# Substitutions in a nanobody against an XRE family regulator

The nanobody covers a mostly helical surface of an XRE family transcriptional regulator from Burkholderiales, where phenylalanine rings lie alongside glutamates and exposed backbone groups. The structures here are computed, and each outcome comes from comparing predicted interfaces, not from measurement.

Target sequence: MREKRRATTLTRARAFGQRASDVRVDWFRLLDQLKDEGYSLYDVSFFTEIPKSTLIGYKNGSQPPYHQGLCLVQFWAEATGNGIADVPTVNQFSFMA

Starting nanobody: QVQLVESGGGLVQAGGSLRLSCTASGRTSSINSMAWFRQAPGKEREFLATVFLGSGREYYMDSVKGRFTISRDKGKNTVYLQMDSLKPEDTAVYYCTANVARGGKRKYWGQGTQVTVSS

The predicted pose of the binder on its target:
């Protein structure tokens, strides 16, 4: 479950000194961008069928299982007009940046 | 700016059908999704259905799923709400909306069209 590296968002980062495992979805920013587009967590819960309490957990650092993560990214892309490659990410080894 | 004009409302007998239309004009290429809402007298406005114009995905509230169908023309200028098996509880003003992603004003509303379902 943990391998963050979503295949479709995987970037070969060796040219930049990054490993593929260093990149993961920034769920807080993803949900915040949805809020900026006018989608409350209640709305996101409706569109993704993920309970609001669970979404609050993802906003606060819990990691979604693969299928819920895909649901969130897909909805985020639809709702914001972004492509999957634009998904917000975070480097989990930030002290090396 | 986006302008929305709804049409097709009216009086219909319970069990009947009605088709609403919504035509968008103005900066329509920036529209990301279109949706239908309704508001009955004394009630809060209620979301019904939406379609995302890029993916074509449609989403429905459970209260209308199976009875109402949102659809659109190619070119993204007109959306429809086909309403079947109408009940008196569906009596409301129906509003079309358009959402513009990343715009300063993100949601536009039509003036609404009255639907009245008699028993």
């Amino acid at each position: 479950m943990r391998e963050k590296r979503r295949a479709t968002t995987l970037t070969r980062a060796r040219a930049f000194g990054q490993r593929a495992s260093d990149v993961r979805v920034d769920w807080f920013r993803l949900l915040d961008q949805l809020k900026d587009e006018g989608y409350s967590l209640y709305d996101v819960s409706f569109f993704t069928e993920i309970p609001k309490s669970t979404l609050i957990g993802y906003k606060n650092g819990s990691q979604p299982p693969y299928h819920q993560g895909l649901c969130l990214v897909q909805f985020w892309a639809e709702a914001t007009g972004n492509g999957i490659a634009d998904v917000p990410t975070v480097n989990q080894f930030s002290f090396m940046a | 700016q986006v302008q929305l004009v709804e049409s097709g409302g009216g009086l219909v007998q319970a069990g009947g059908s009605l088709r609403l239309s919504c035509t968008a004009s103005g900066r329509t290429s920036s529209i990301n999704s279109m949706a239908w809402f309704r508001q009955a007298p004394g009630k809060e406005r209620e979301f019904l259905a939406t379609v995302f114009l890029g993916s074509g995905r449609e989403y429905y509230m459970d209260s209308v799923k199976g009875r109402f169908t949102i659809s659109r023309d190619k070119g993204k200028n007109t959306v429809y709400l086909q309403m079947d098996s109408l009940k008196p509880e569906d009596t409301a003003v129906y509003y079309c909306t358009a959402n513009v992603a990343r715009g300063g004003k993100r949601k536009y509303w039509g003036q609404g069209t009255q639907v009245t379902v008699s028993s």

Residues are numbered sequentially along each chain, not by an antibody scheme. Each candidate is made from the working design, the best so far, and compared with it. Substitutions are always in the binder, whose binding loops are CDR1, CDR2 and CDR3.

## N32Q+R57L+Y59S+V100R

In CDR1, Asn32 hydrogen bonds to the target backbone at Glu78 and Ala79. In CDR2, Arg57 lies against target Glu78, while Tyr59 bonds to that glutamate and rests on target Phe47. Val100 in CDR3 grazes target Glu37. The short version: likely much worse binding. The model finds no reliable placement for the binder, perhaps because several contacts around Glu78 are disturbed together.

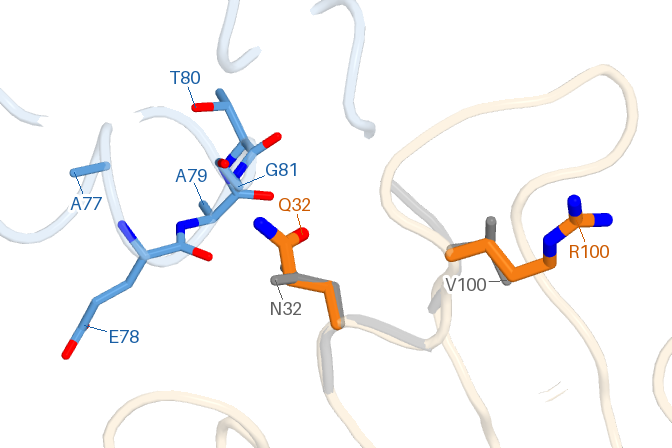
N32Q and V100R laid onto the working design's pose near target Ala77 to Gly81, with old side chains gray, new ones orange and target residues blue. Only one of the repeated predictions is pictured each time, with dashes for its possible hydrogen bonds; the discussion ignores those that don't recur across predictions.

## F52L+A101V

Phe52 sits against target Phe75, Glu78 and Ala79, and Ala101 against target Thr80. With this pair, the binder is predicted to hold the target far less firmly. Its position becomes uncertain. Both sites stay hydrophobic, which suggests that shape matters at one or both.

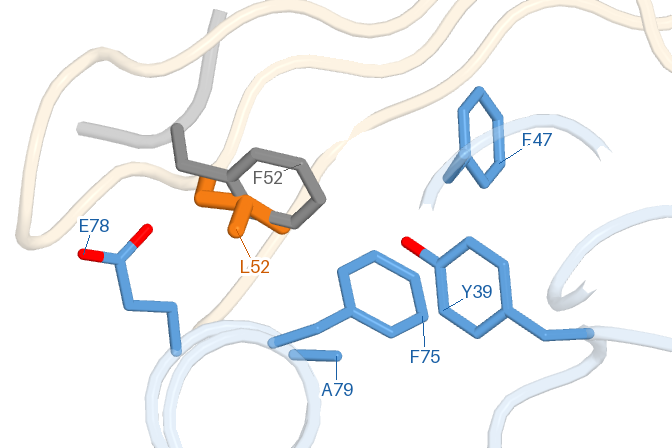
F52L beside target Phe47, Phe75, Glu78 and Ala79.

## R57L+V100I

Arg57 leans on target Glu78, and Val100 only brushes target Glu37. For these substitutions, the model expects binding to fall sharply. No dependable complex emerges. Losing a positive charge beside a glutamate is the likelier cause, although the bulkier isoleucine may contribute.

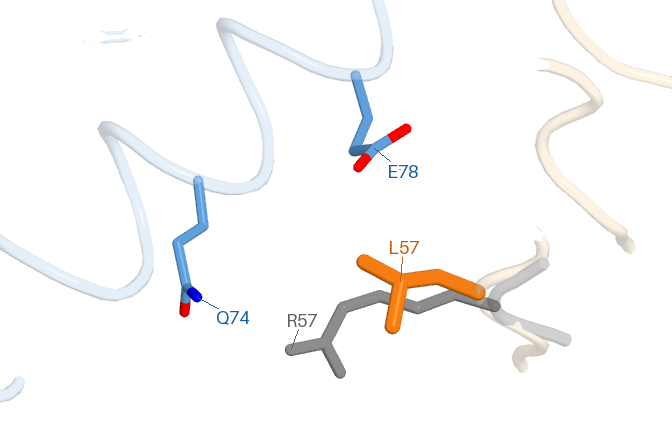
R57L beside target Gln74 and Glu78.

## S33V+Y59W+R102G+R106T

Ser33 skims target Tyr39, and Tyr59 meets target Phe47 and Glu78. Arg102 hydrogen bonds to target Asn82 and, through its own backbone, to target Glu37. Arg106 has no lasting contact. In short, binding is likely much weaker. The binder has no clear placement; glycine may loosen CDR3, or tryptophan may crowd its neighbors.

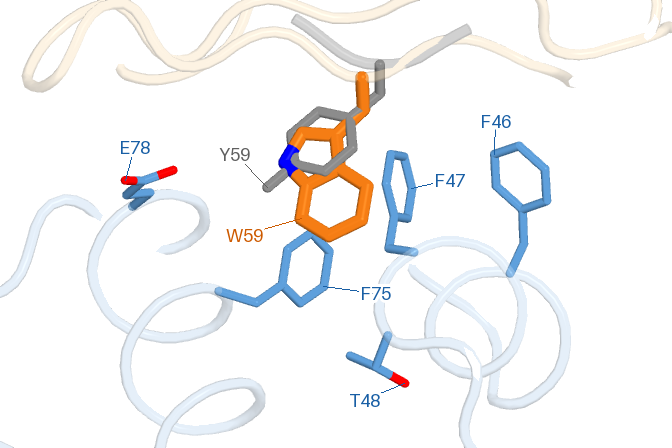
Y59W near target Phe46, Phe47 and Glu78.

## S55R+R102N

Ser55 touches and hydrogen bonds to target Glu78, while Arg102 bonds to target Glu37 and Asn82. With both replaced, the modelled grip is far looser. The arrangement is unresolved. Arginine might seem to suit a glutamate, but it may be too long to bond where serine does.

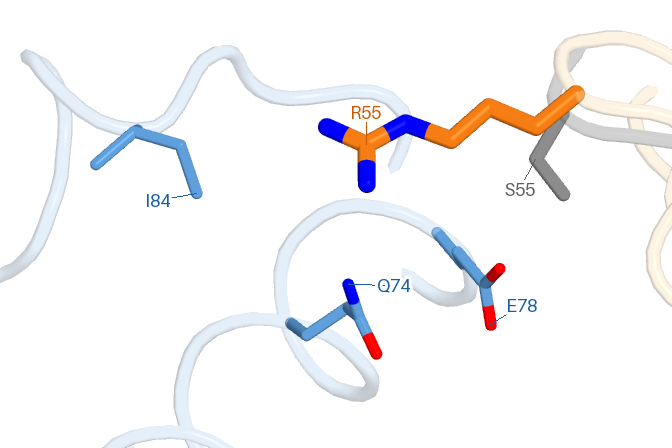
S55R overlaid on the working design's pose near target Gln74, Glu78 and Ile84.

## T50V+F52M+S55N+A101N

Thr50 rests on target Phe47 and Ala101 on target Thr80, while Phe52 and Ser55 both meet target Glu78. Here the model expects binding to drop steeply. It offers no trustworthy contacts, though flexible methionine may be a poor stand-in for a flat ring against the helix.

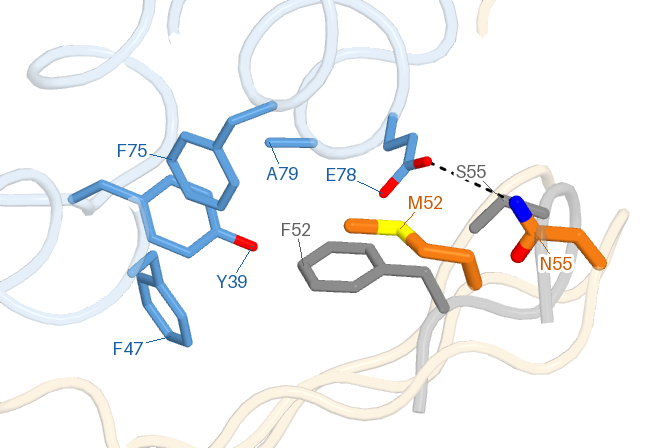
F52M and S55N near target Phe75, Glu78 and Ala79.

## N32Y+S33M+F52W+A101Q

Asn32 and Phe52 engage target Glu78 and Ala79, Ser33 just reaches target Tyr39, and Ala101 touches target Thr80. The short version is likely far poorer binding. No convincing fit appears. Every replacement is larger than the original, so crowding is plausible.

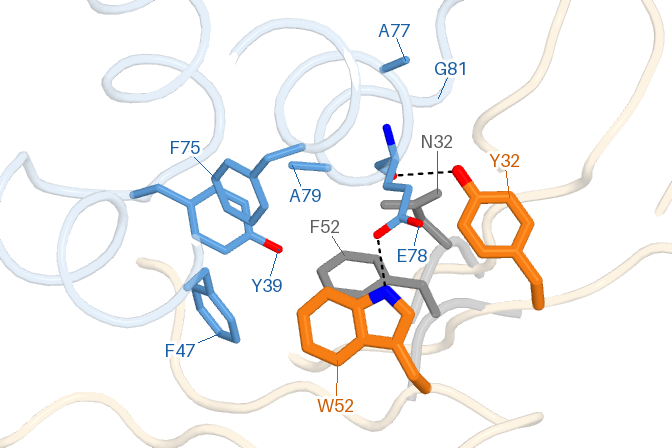
F52W and N32Y near target Tyr39, Phe75, Glu78 and Ala79.

## N32F+A101H+R102S+R106A

Asn32 bonds to the target backbone, Ala101 meets target Thr80, and Arg102 links target Glu37 and Asn82. Arg106 has no regular partner. With this set, the binder is expected to hold on much less firmly. Its placement is doubtful. Phenylalanine cannot reproduce asparagine's side-chain hydrogen bonds, which may be part of the cost.

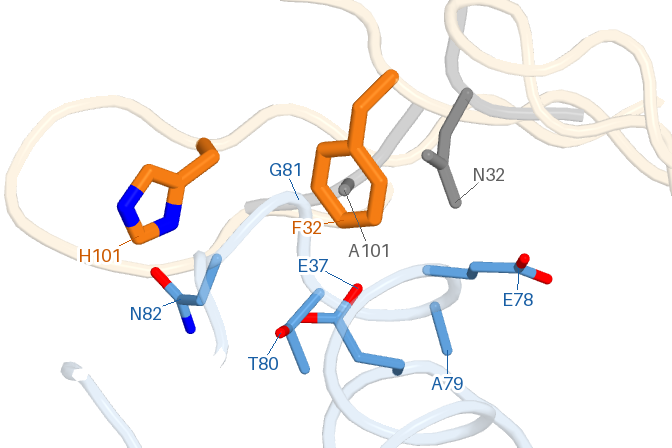
N32F and A101H near target Glu37 and Glu78 to Asn82.

## N32Y+F52Y+S55T+Y59L

Asn32, Phe52, Ser55 and Tyr59 all contact target Glu78, with Tyr59 also lying on target Phe47. For this candidate, predicted binding falls a long way. The model settles on no complex. Even modest changes, such as an added hydroxyl or methyl group, may add up around one closely surrounded residue.

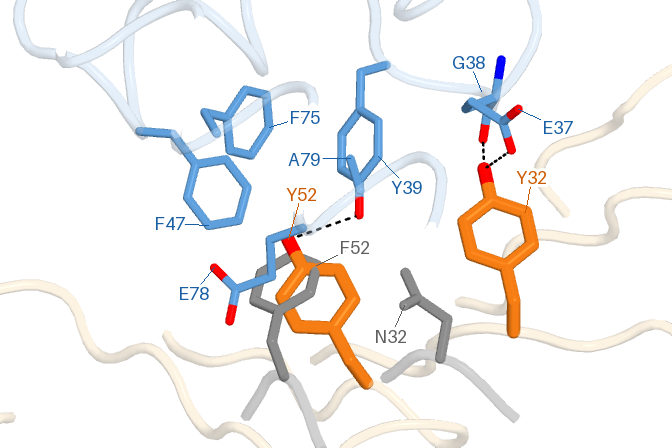
F52Y and N32Y near target Tyr39, Phe47, Glu78 and Ala79.

## S55L+R57K

Ser55 hydrogen bonds to target Glu78, and Arg57 lies alongside that glutamate. In brief: likely much worse binding. No reliable pose results, although lysine keeps the charge. The missing serine hydroxyl, the loss of arginine's broad guanidinium group, or both could be responsible.

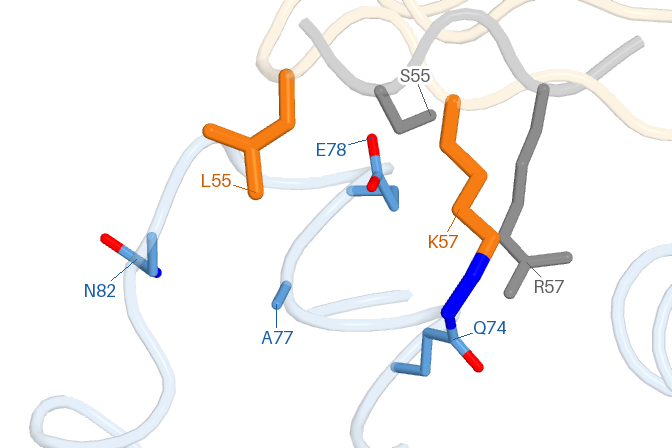
R57K and S55L near target Gln74, Ala77, Glu78 and Asn82.

## R57I+N99V+A101F+R106L

Arg57 touches target Glu78 and Ala101 target Thr80. Asn99 grazes target Tyr39, and Arg106 makes no consistent contact. With these substitutions, the computed hold is far weaker. The binder's position is unclear. The new hydrophobic side chains may suit the nearby polar groups poorly, and phenylalanine may not fit in alanine's space.

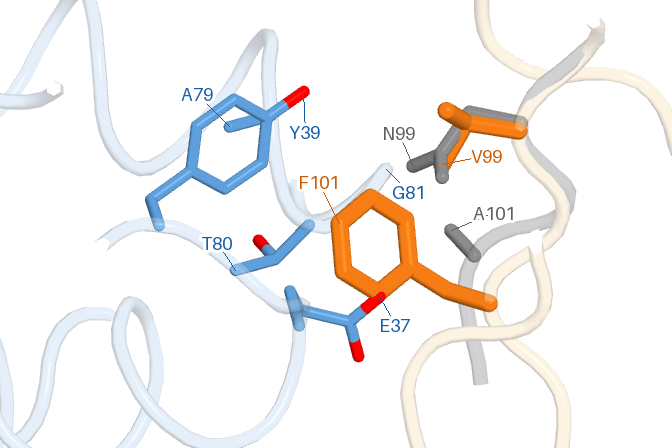
A101F and N99V overlaid on the working design's pose near target Glu37, Tyr39 and Thr80.

## F52R+Y59F+N99Q+A101N

Phe52 and Tyr59 cover target Phe75 and Phe47, respectively, and both meet target Glu78. Asn99 brushes target Tyr39, and Ala101 rests on target Thr80. The model expects binding to fall heavily. It gives no firm pose, and putting a charged arginine against the aromatic patch is one possible cause.

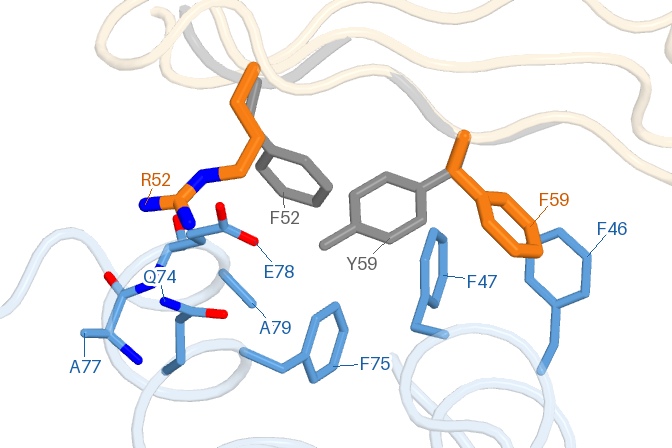
F52R and Y59F laid onto the working design's pose near target Phe46, Phe47, Phe75 and Glu78.

## N99H+K107Y

In CDR3, Asn99 scarcely reaches target Tyr39, and Lys107 has no stable contact. The short version for N99H+K107Y: likely better binding.

His99 now lies against target Glu37 and hydrogen bonds to it. Tyr107 rests on the same glutamate and bonds to its backbone, while the binder's unchanged Arg106 gains a salt bridge to it. Both new rings combine a flat surface with a polar group, which probably helps enclose a charged residue while still giving it bonding partners. Their separate contributions are unknown, and both carry forward in the new working design.

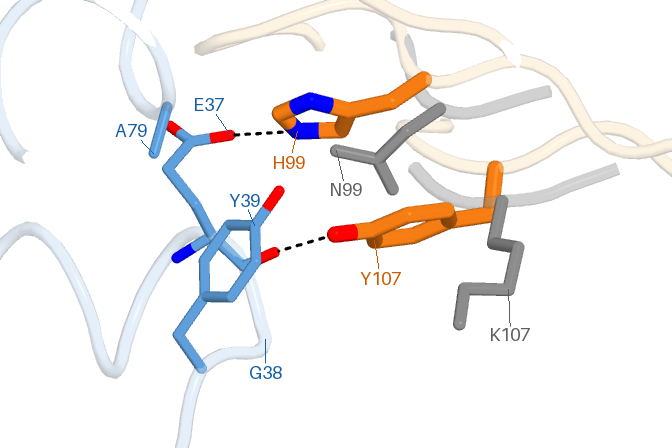
N99H and K107Y beside target Glu37, Gly38, Tyr39 and Ala79.

## Y59W+H99P

Tyr59 contacts target Phe47 and Glu78, and His99 bonds to target Glu37. With this pair, the binder is predicted to grip much less firmly. It has no dependable placement. Proline cannot supply histidine's hydrogen bond and may distort the base of CDR3, while tryptophan may be too bulky.

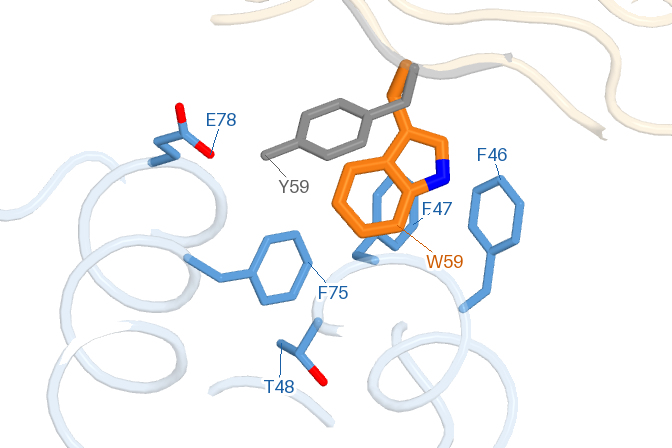
Y59W overlaid on the working design's pose near target Phe46, Phe47 and Glu78.

## R57L+H99N+A101G+R106E

In the working design, Arg57 now forms a salt bridge with target Glu78, and Ala101 touches target Thr80. His99 and Arg106 engage target Glu37, with Arg106 also bonding to the backbone of target Asp36. For this set, the model expects a large fall in binding. No clear complex forms. Asn99 merely restores the starting residue, so suspicion falls more on removing both arginines and placing a negative charge near Glu37.

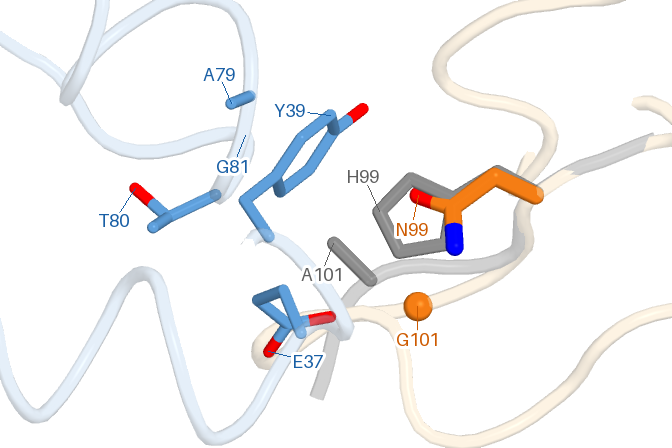
H99N and A101G laid onto the working design's pose near target Glu37, Tyr39 and Thr80.

## G54R+E58T+A101P+G104E

Gly54, Glu58 and Gly104 have no persistent target contacts, while Ala101 lies on target Thr80. Put briefly, binding is likely better.

Arg54 reaches the target backbone at Ala77 and Asn82 and hydrogen bonds to both. Pro101 keeps the Thr80 contact, and Thr58 and Glu104 find no steady partners. Elsewhere, binder Ser55 no longer presses against target Glu78, and binder Tyr59 loses its hydrogen bond to it. Arginine's long reach may outweigh these losses, and compact proline may stiffen CDR3, but neither is tested alone. All four substitutions join the working design.

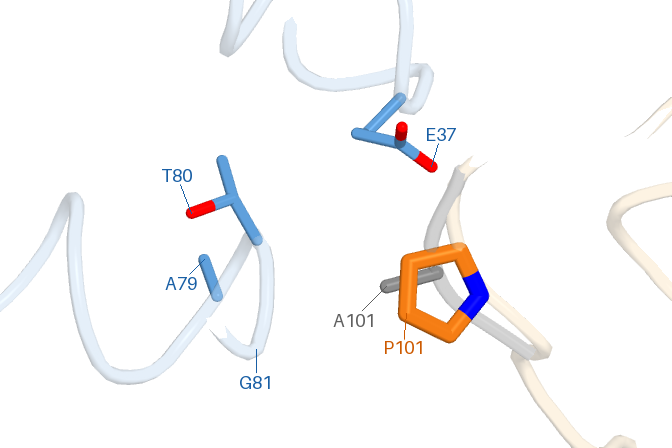
A101P beside target Glu37, Ala79, Thr80 and Gly81.

## R57E+H99S

Arg57 pairs with the charge of target Glu78, and His99 lies against and bonds to target Glu37. With these replaced, the modelled hold is far less firm. The pose is uncertain. Glu57 probably repels Glu78, and serine may be too short to do histidine's job.

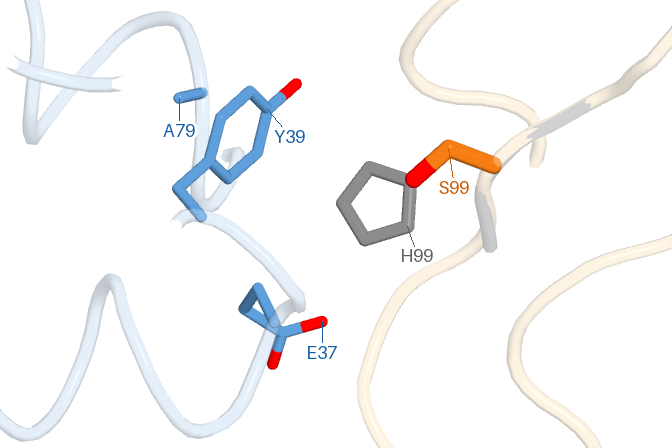
H99S overlaid on the working design's pose near target Glu37, Tyr39 and Ala79.

## N32R+F52Y+S55N+Y59R

Asn32 bonds to the target backbone and Ser55 to target Glu78. Phe52 now rests on target Phe47, Glu78 and Ala79, and Tyr59 shares that Phe47. For this combination, the model expects binding to fall sharply. It yields no reliable contacts. Long, charged arginines may be poor replacements for a short backbone-binding amide and an aromatic ring.

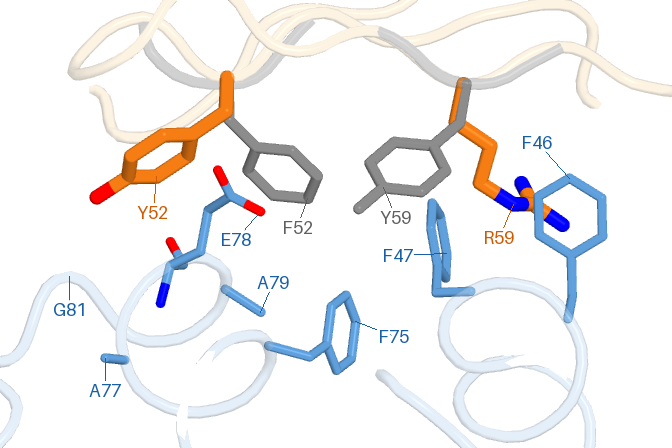
F52Y and Y59R laid onto the working design's pose near target Phe46, Phe47, Phe75 and Glu78.

## N99H+K107Y with G54R+E58T+A101P+G104E

The best design overall carries these six substitutions. It is predicted to bind far better than the starting nanobody, and its interface is modelled with confidence.

Final sequence: QVQLVESGGGLVQAGGSLRLSCTASGRTSSINSMAWFRQAPGKEREFLATVFLRSGRTYYMDSVKGRFTISRDKGKNTVYLQMDSLKPEDTAVYYCTAHVPRGEKRYYWGQGTQVTVSS

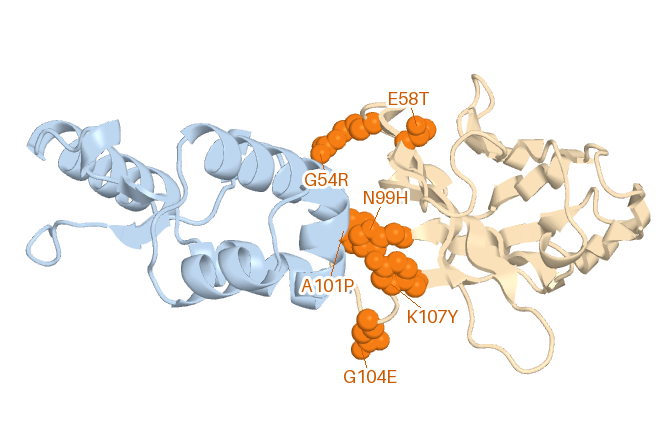
The whole final complex, with the target pale blue, the binder pale orange and the side chains that differ from the start as orange spheres.

## What this target wants from a binder

The predictions favor surrounding the target's Glu37 and Glu78 with positive charges and hydrogen-bonding groups. At Glu37, that means polar rings at binder His99 and Tyr107, a salt bridge from Arg106 and a backbone bond from Arg102. At Glu78, it means the charge of binder Arg57 and the small hydroxyl side chain of Ser55.

They also favor hydrogen-bond donors along the target stretch from Ala77 to Asn82, supplied by the binder's short Asn32 and long Arg54 and Arg102. A compact residue at binder position 101, proline or alanine, suits target Thr80. The aromatic patch takes nonpolar cover: binder Thr50, Phe52 and Tyr59 lie on target Phe47, while the binder's framework residues Phe47 and Met61 lie on target Phe46.

The predictions disfavor candidates that put acidic residues at binder positions 57 or 106, add large side chains at 32 or 101, or replace Phe52, Ser55, Arg57, Tyr59 or Arg102. Because every candidate changes several residues, these preferences are inferred from combinations. Both predicted gains keep that core and add contacts from positions that previously had little or no hold on the target.